# Reading a minibinder interface, substitution by substitution

The surface this binder covers, on the DNA repair protein MmcB-related protein from Maricaulis, is made of strands flanked by helices and loops. The binder is a 63-residue minibinder that presents two helices to it.

Target sequence: MDLSDVASDRNPQIDDAQALMRGAARLLWQMGFSAIPEFSLPDGRRADLAAIGRKGEITIIEVKSGLADFRADHKWTDYTGYCERIYFAVSQRFPHEVIPEHAGLIIADGFGGAIVRESPVLTLAPARRKALTLRFARAAADRLMRVGEGEQAGYSVDGS

Starting binder: NSSGLTDEEEAEKQFQLRFLRNQLAFLNGLYAQWKRNGMKKQMKIPAKFMTIIEDWIRKKEAE

Structure prediction before any mutation:
Amino acid sequence: MDLSDVASDRNPQIDDAQALMRGAARLLWQMGFSAIPEFSLPDGRRADLAAIGRKGEITIIEVKSGLADFRADHKWTDYTGYCERIYFAVSQRFPHEVIPEHAGLIIADGFGGAIVRESPVLTLAPARRKALTLRFARAAADRLMRVGEGEQAGYSVDGS
Amino acid sequence: NSSGLTDEEEAEKQFQLRFLRNQLAFLNGLYAQWKRNGMKKQMKIPAKFMTIIEDWIRKKEAE
Repeated sequence: MDLSDVASDRNPQIDDAQALMRGAARLLWQMGFSAIPEFSLPDGRRADLAAIGRKGEITIIEVKSGLADFRADHKWTDYTGYCERIYFAVSQRFPHEVIPEHAGLIIADGFGGAIVRESPVLTLAPARRKALTLRFARAAADRLMRVGEGEQAGYSVDGS
Repeated sequence: NSSGLTDEEEAEKQFQLRFLRNQLAFLNGLYAQWKRNGMKKQMKIPAKFMTIIEDWIRKKEAE
């Protein structure tokens, strides 16, 4: 669903949402986080990336491939109740100034990313963090079993 | 200078340095790409942040 004007410029390694997802995920890995894409939250929303750090801190990253995608998302603040940090990940061509200053900012492409504005640290109640950690672990475990089946069936698997 | 760090603290130091160096490498690539494409406004972001990261690397190396 991320067919923005930027993604249509035929520069998929830099601008399309899948490339941004790969780059942001690699950045999270470099930070020592364990991440999964399309993480279902208890309220029914799905975060583009959710990650748990080495001390259990939870980070959400929302990928925005273009202005239309960003402007259509009126509810991104709903994610702030489910994490200690929140970032937008955008391409180098995205107009960075439109990203709200109370969220962190990542510039990414298909090969990696960099944090260029830190997220504020948000309050996450310990009970909610515990529940989200269990939810993450179950989602990760279920996906791990599906990856094993994909290897037997010849599915492509990320080489991290 | 002999570090007073435990093995675990030294490992954490090296992990953080690897991350900061990866960040710097990415930003260098962005800067070069933006320079080649004439995107002057965007170049200010990586140039400024690269200086900050270089300072962080220097401080972390001195630990």

Every structure and outcome here is a prediction, with no experimental measurement behind it. Each mutant is built from the running best and compared with it. That role first falls to the starting binder, which has no reliably modelled position on the target.

## 1. Asn37Glu

With Asn37Glu, predicted binding holds about level. The new glutamate on helix 1 forms a salt bridge with target Arg93, but this brings no clear advantage, and the starting binder stays.

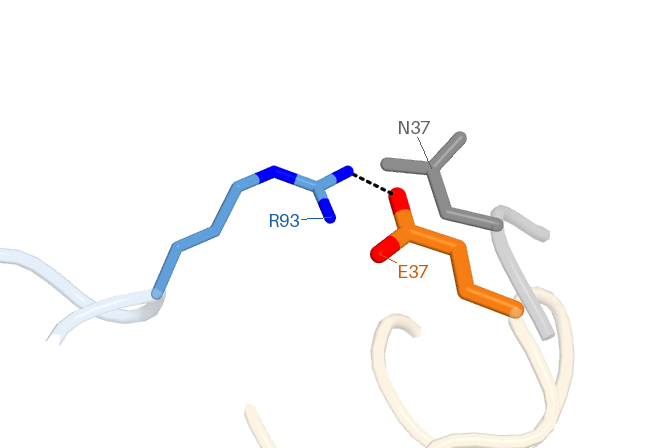
Asn37Glu beside target Arg93, with the old side chain gray, the new one orange and the target blue. Here and below, any dashes link polar atoms that lie close in one sampled model; the text follows the consensus of the predictions, so the two can differ.

## 2. Gln23Phe

Gln23Phe is predicted to weaken binding. An aromatic ring replaces a polar amide on helix 1. Neither design settles convincingly on the target, so contacts cannot explain the decline. Gln23 stays.

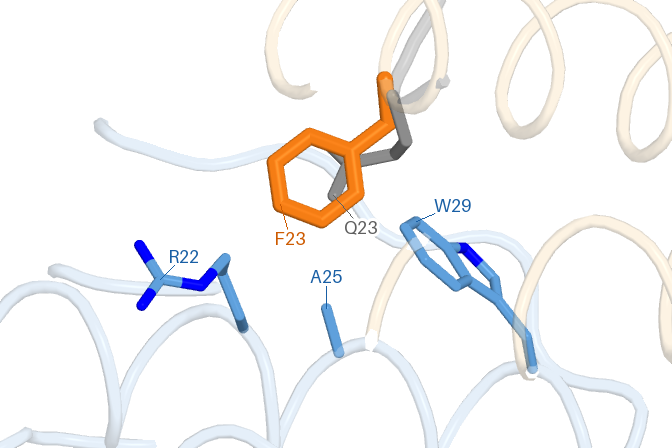
Gln23Phe near target Arg22, Ala25 and Trp29, with the old binder laid onto the new pose.

## 3. Gln33His

Built from the running best, the Gln33His mutant is predicted to be much the stronger binder. The complex now takes a definite arrangement, with this helix 1 histidine against target Pro12. Flat rings often sit well on proline, which may help seat the helix. This becomes the running best.

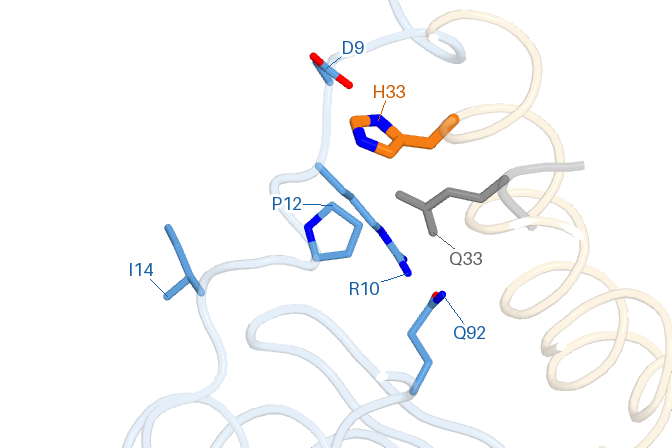
Gln33His among target Asp9, Arg10, Pro12, Ile14 and Gln92.

## 4. Phe15Trp and Gln23Arg

With Phe15Trp and Gln23Arg, computed affinity is far lower. Beforehand, binder Phe15 rests on target Met31 and Arg54, while binder Gln23 lies against target Leu27 and Ala114 and hydrogen-bonds to the Ile115 backbone. The mutant has no dependable placement and is dropped. Either larger side chain could be crowding the interface.

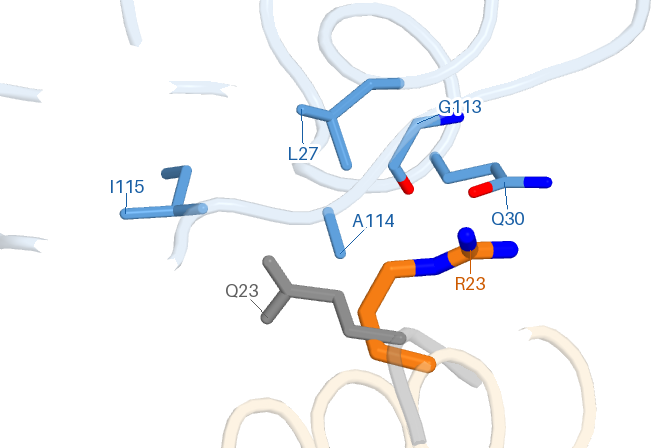
Gln23Arg laid onto the earlier pose, near target Leu27, Ala114 and Ile115.

## 5. Glu12Asp and Phe19Tyr

Introduced together, Glu12Asp and Phe19Tyr are a large setback for predicted binding. In the running best, Glu12 forms a salt bridge with target Arg54, and Phe19 touches target Leu27, Gln30, Met31 and Ile115. The mutant cannot be placed reliably. Aspartate may fall short of the arginine, or the tyrosine hydroxyl may suit its greasy surroundings poorly. Neither is kept.

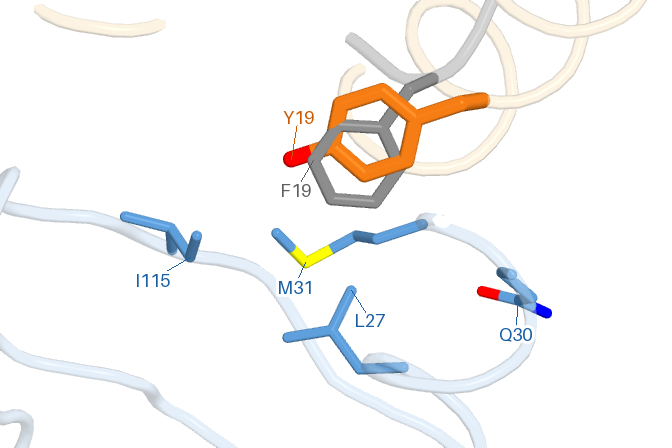
Phe19Tyr beside target Leu27, Gln30, Met31 and Ile115.

## 6. Asn37Glu alongside His33

The binder, now carrying His33, is changed by Asn37Glu, with no net effect expected on binding. Neither side chain keeps a steady hold on the target, so the added charge apparently lacks a partner. Asn37 stays.

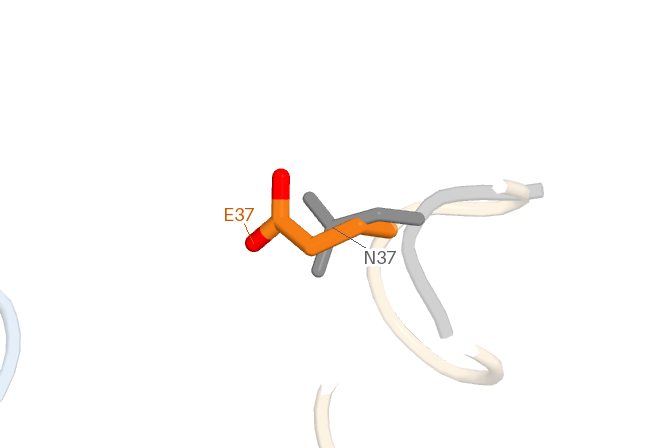
Asn37Glu, with no target residue close enough to draw.

## 7. Leu30Lys

For Leu30Lys, modelled binding worsens sharply. The helix 1 leucine lies against target Pro12, whereas the lysine mutant finds no well-defined position. Trading a nonpolar contact for a charge seems costly in this version of the binder, and Leu30 is retained.

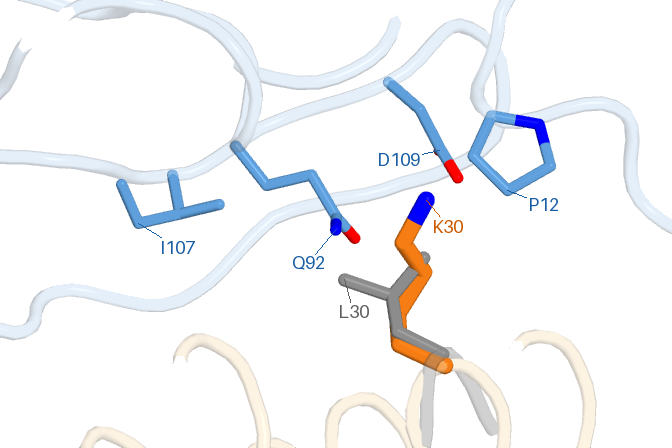
Leu30Lys laid onto the earlier pose, near target Pro12, Gln92, Ile107 and Asp109.

## 8. Ile45Thr

Ile45Thr is predicted to weaken binding. The helix 2 isoleucine sits against target Gln92 and His96. Threonine instead hydrogen-bonds to His96 and touches target Val116, and the binder shifts.

Binder Leu30 and His33 gain contact with target Gln92, but binder Trp34 loses its hydrogen bond there. Binder Phe19 and Gln23 also leave target Ile115 and Leu27, respectively. The rearrangement probably costs more than it returns, and Ile45 stays.

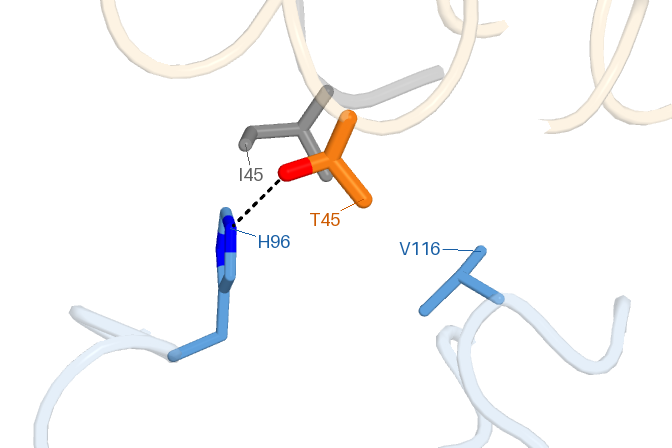
Ile45Thr near target His96 and Val116, with the old binder laid onto the new pose.

## 9. Trp56Lys

The Trp56Lys mutant is modelled as the stronger binder. On helix 2, tryptophan leans on target Val116 and Glu118, while lysine forms a salt bridge with Glu118. A complementary charge plausibly suits this acidic loop residue better than a bulky ring does. Binder Asn22 also reaches target Gln30, and Lys56 is carried forward.

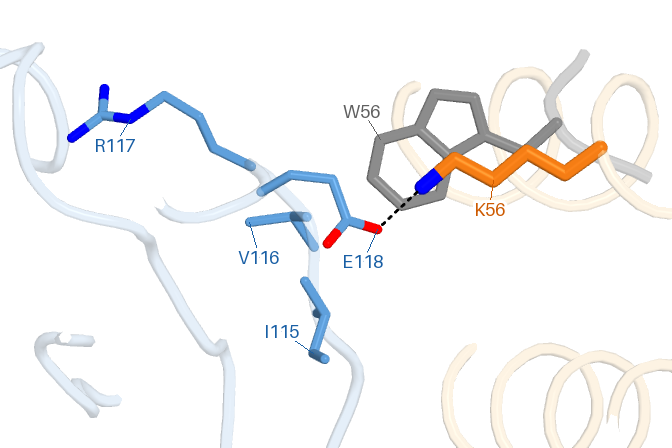
Trp56Lys beside target Ile115, Val116, Arg117 and Glu118.

## 10. Pro46Ser

The Pro46Ser mutant's predicted affinity is far higher. Proline only grazes target Gln92, whereas serine hydrogen-bonds to it. Binder Gln42 gains a hydrogen bond to Gln92 too, and binder Phe49 closes against it. Binder Trp34 trades its hydrogen bond there for contact with target Arg93, and binder Asn22 leaves target Gln30.

Proline lacks the backbone NH that helices use for hydrogen bonding, so replacing it may also let helix 2 sit better. Ser46 joins the running best.

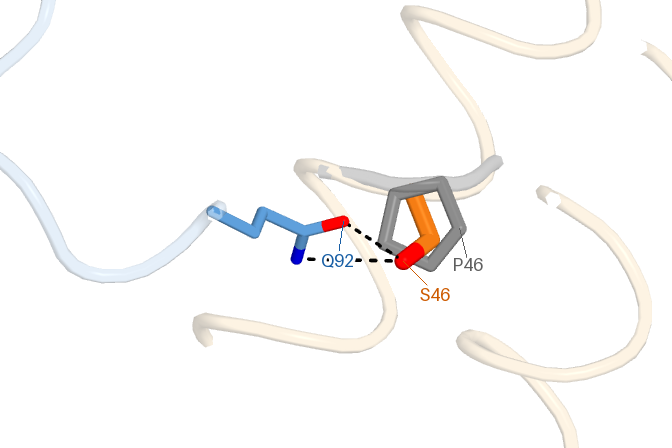
Pro46Ser beside target Gln92.

## 11. Phe19Ala and Met39Asp

Introduced together, Phe19Ala and Met39Asp improve predicted binding. Alanine keeps the contact with target Met31 but gives up target Leu27. In the binder's loop, aspartate forms a salt bridge with target Arg93, where methionine has no lasting partner. Binder Phe15 and Asn22 also meet target Gly32 and Gln30, respectively.

The charge pair, a closer fit of helix 1, or both could be responsible. Both substitutions are carried forward.

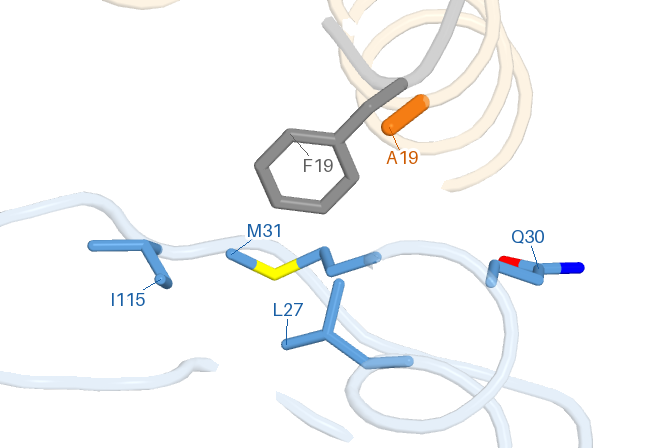
Phe19Ala beside target Leu27, Gln30, Met31 and Ile115.

## 12. Gln42Asp

Changing the binder by Gln42Asp has little net effect on computed binding. The backbone hydrogen bond with target Gln92 survives, while the side-chain one gives way to packing and a salt bridge with target Arg93. The exchange looks roughly even, and Gln42 stays.

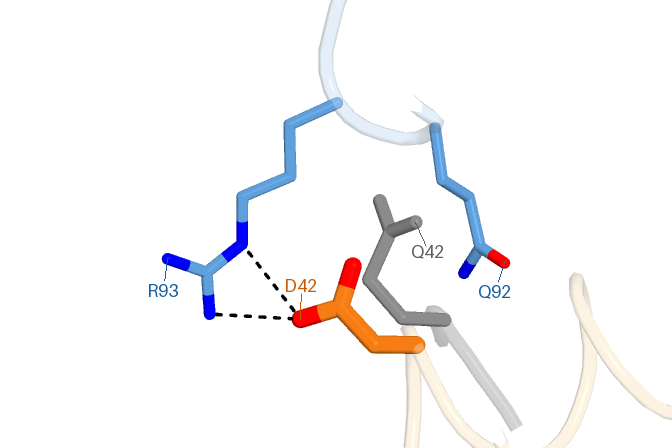
Gln42Asp beside target Gln92 and Arg93.

## 13. Asp39Glu and Phe49Lys

With Asp39Glu and Phe49Lys, predicted binding worsens greatly. Binder position 39 loses its salt bridge with target Arg93. Binder Phe49 nestles among target Gln92, His96, Ile107 and Val116, but lysine pairs with target Glu118 instead. The binder shifts, and its Phe15 and Ala19 move from target Met31 to Gln30. Lost ring packing and the lost bridge may both matter, and the pair is dropped.

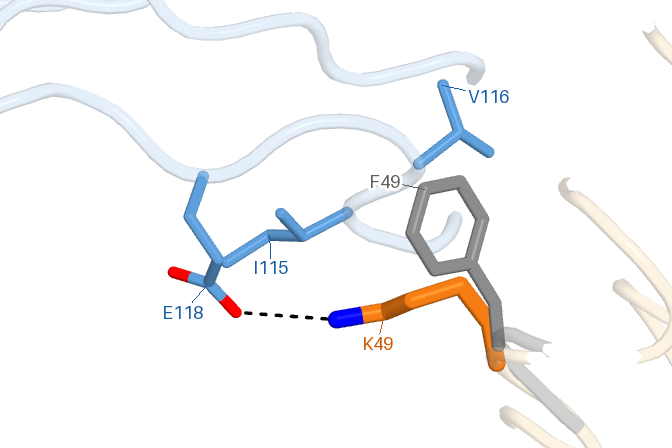
Phe49Lys near target Ile115, Val116 and Glu118, with the old binder laid onto the new pose.

## 14. Ser46Thr

Ser46Thr is predicted to leave binding about unchanged. Both side chains offer a hydroxyl and hydrogen-bond to target Gln92, which likely explains the tie. Extra packing, of binder Leu30 on target Gln92 and binder Lys56 on target Glu118, adds no evident benefit. Ser46 stays.

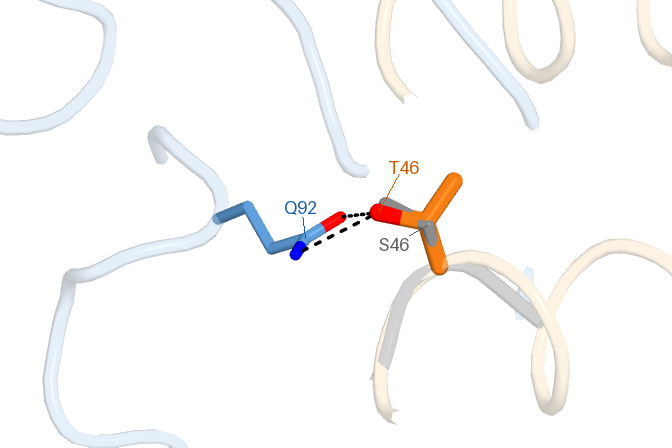
Ser46Thr beside target Gln92.

## 15. His33Tyr

The His33Tyr mutant is modelled as neither clearly stronger nor weaker. By now the histidine has no persistent target contact. Tyrosine touches target Asn11 and Pro12 and hydrogen-bonds to Asn11, but perhaps this matters little once the binder is anchored elsewhere. His33 remains.

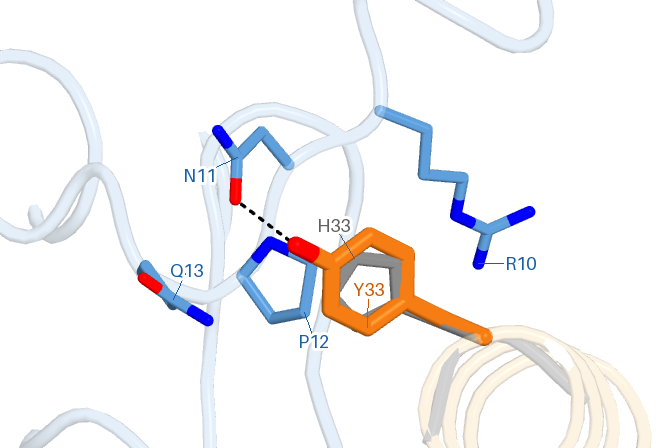
His33Tyr beside target Arg10, Asn11, Pro12 and Gln13.

## 16. Gln23Leu

The Gln23Leu mutant's expected affinity is far lower. Leucine still contacts target Leu27 and Ala114, but its side chain cannot hydrogen-bond to the Ile115 backbone. Binder Phe15, Ala19 and Asn22 each lose a contact too, suggesting that the glutamine amide helps align helix 1. Gln23 is kept.

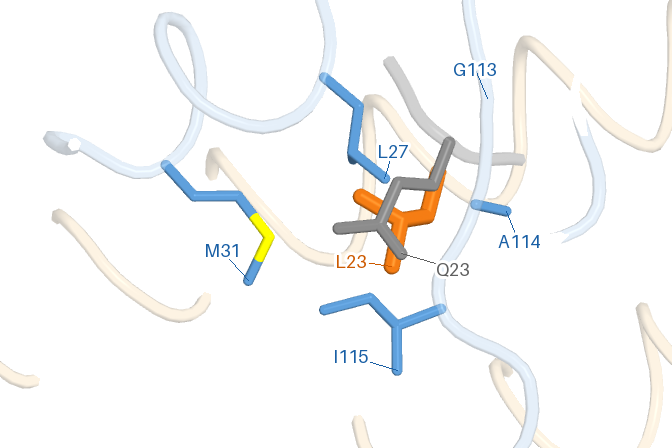
Gln23Leu among target Leu27, Met31, Ala114 and Ile115.

## 17. Leu30Lys and Lys56Arg

Introduced together, Leu30Lys and Lys56Arg are about neutral for predicted binding. Binder Leu30 now only brushes the target, and lysine there forms a salt bridge with target Asp109. Binder Arg56 preserves the hydrogen bond to the target's Ile115 backbone and the bridge to Glu118, adding packing on the latter.

Lys30 may be tolerated this time because leucine has little packing left to lose, though Arg56 could be compensating. Neither is adopted.

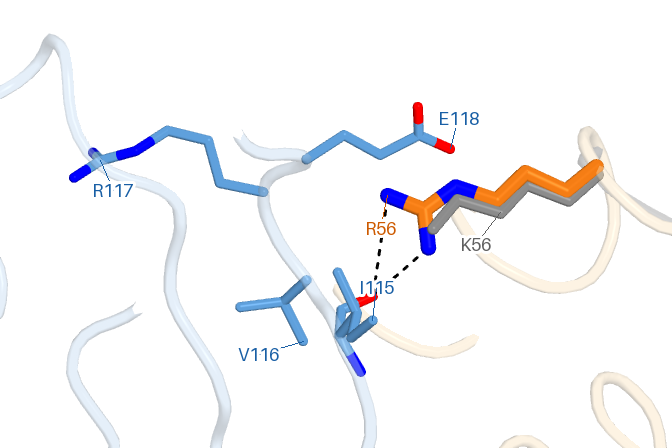
Lys56Arg beside target Ile115, Val116, Arg117 and Glu118.

## 18. Gln23Trp

The binder is changed by Gln23Trp, and modelled binding is impaired. The ring spreads over target Leu27, Met31, Ala114 and Ile115, but the backbone hydrogen bond disappears, and binder Phe15, Ala19 and Phe49 each lose a contact. Broader packing apparently cannot replace that bond, so Gln23 stays.

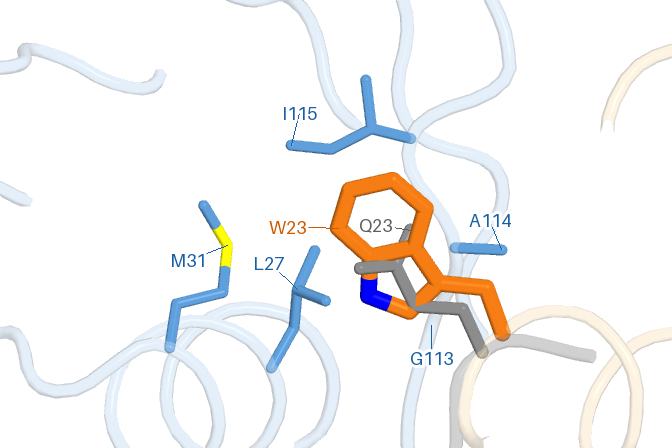
Gln23Trp among target Leu27, Met31, Ala114 and Ile115.

## 19. Phe26Trp

With Phe26Trp, predicted binding holds roughly steady. Either ring covers target Ile107, Ala108, Asp109, Gly112, Gly113 and Ala114, where small residues seem to leave room for an aromatic face. Tryptophan adds a hydrogen bond to Asp109 without clear gain, and Phe26 remains.

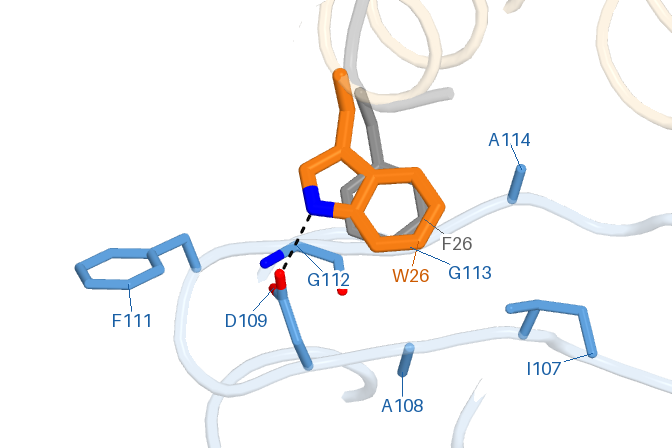
Phe26Trp near target Ile107, Asp109, Gly112, Gly113 and Ala114.

## What this target wants from a binder

The overall best is mutant 11, carrying Phe19Ala, Gln33His, Met39Asp, Pro46Ser and Trp56Lys. It is predicted to bind far better than the start, with a confidently modelled interface.

Final binder: NSSGLTDEEEAEKQFQLRALRNQLAFLNGLYAHWKRNGDKKQMKISAKFMTIIEDKIRKKEAE

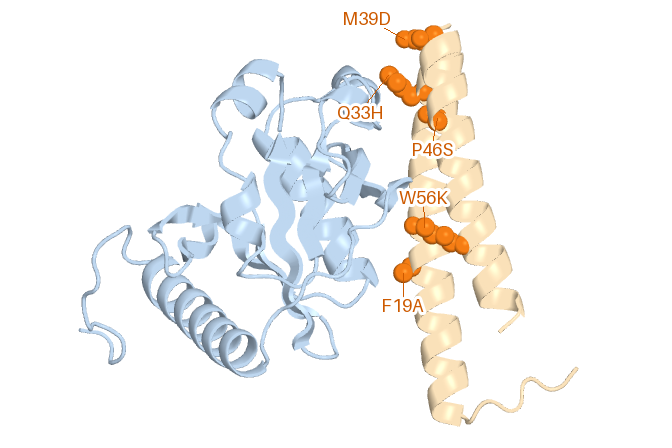
The final complex, with the target pale blue, the binder pale orange and side chains that differ from the start as orange spheres.

On binder helix 1, the predictions favor glutamine at 23, bonded to the target's Ile115 backbone, and an aromatic ring at 26 over the strands. Binder Phe15 and Ala19 cover target Met31. At binder position 33, histidine is favored over glutamine, and tyrosine serves about as well in the final setting.

On helix 2, they favor nonpolar Ile45 and a small hydroxyl side chain at 46, gathered with Gln42 and Phe49 around target Gln92. The favored design also matches charges, with binder Glu12, Asp39 and Lys56 facing target Arg54, Arg93 and Glu118. Binder positions 12, 15, 19, 39 and 49 change only in pairs, so their individual needs are less certain.

The predictions argue against hydrophobic replacements for binder Gln23, threonine at 45, proline at 46 and tryptophan at 56. They also caution against judging a substitution by a new salt bridge or hydrogen bond alone, without checking what the rest of the interface gives up.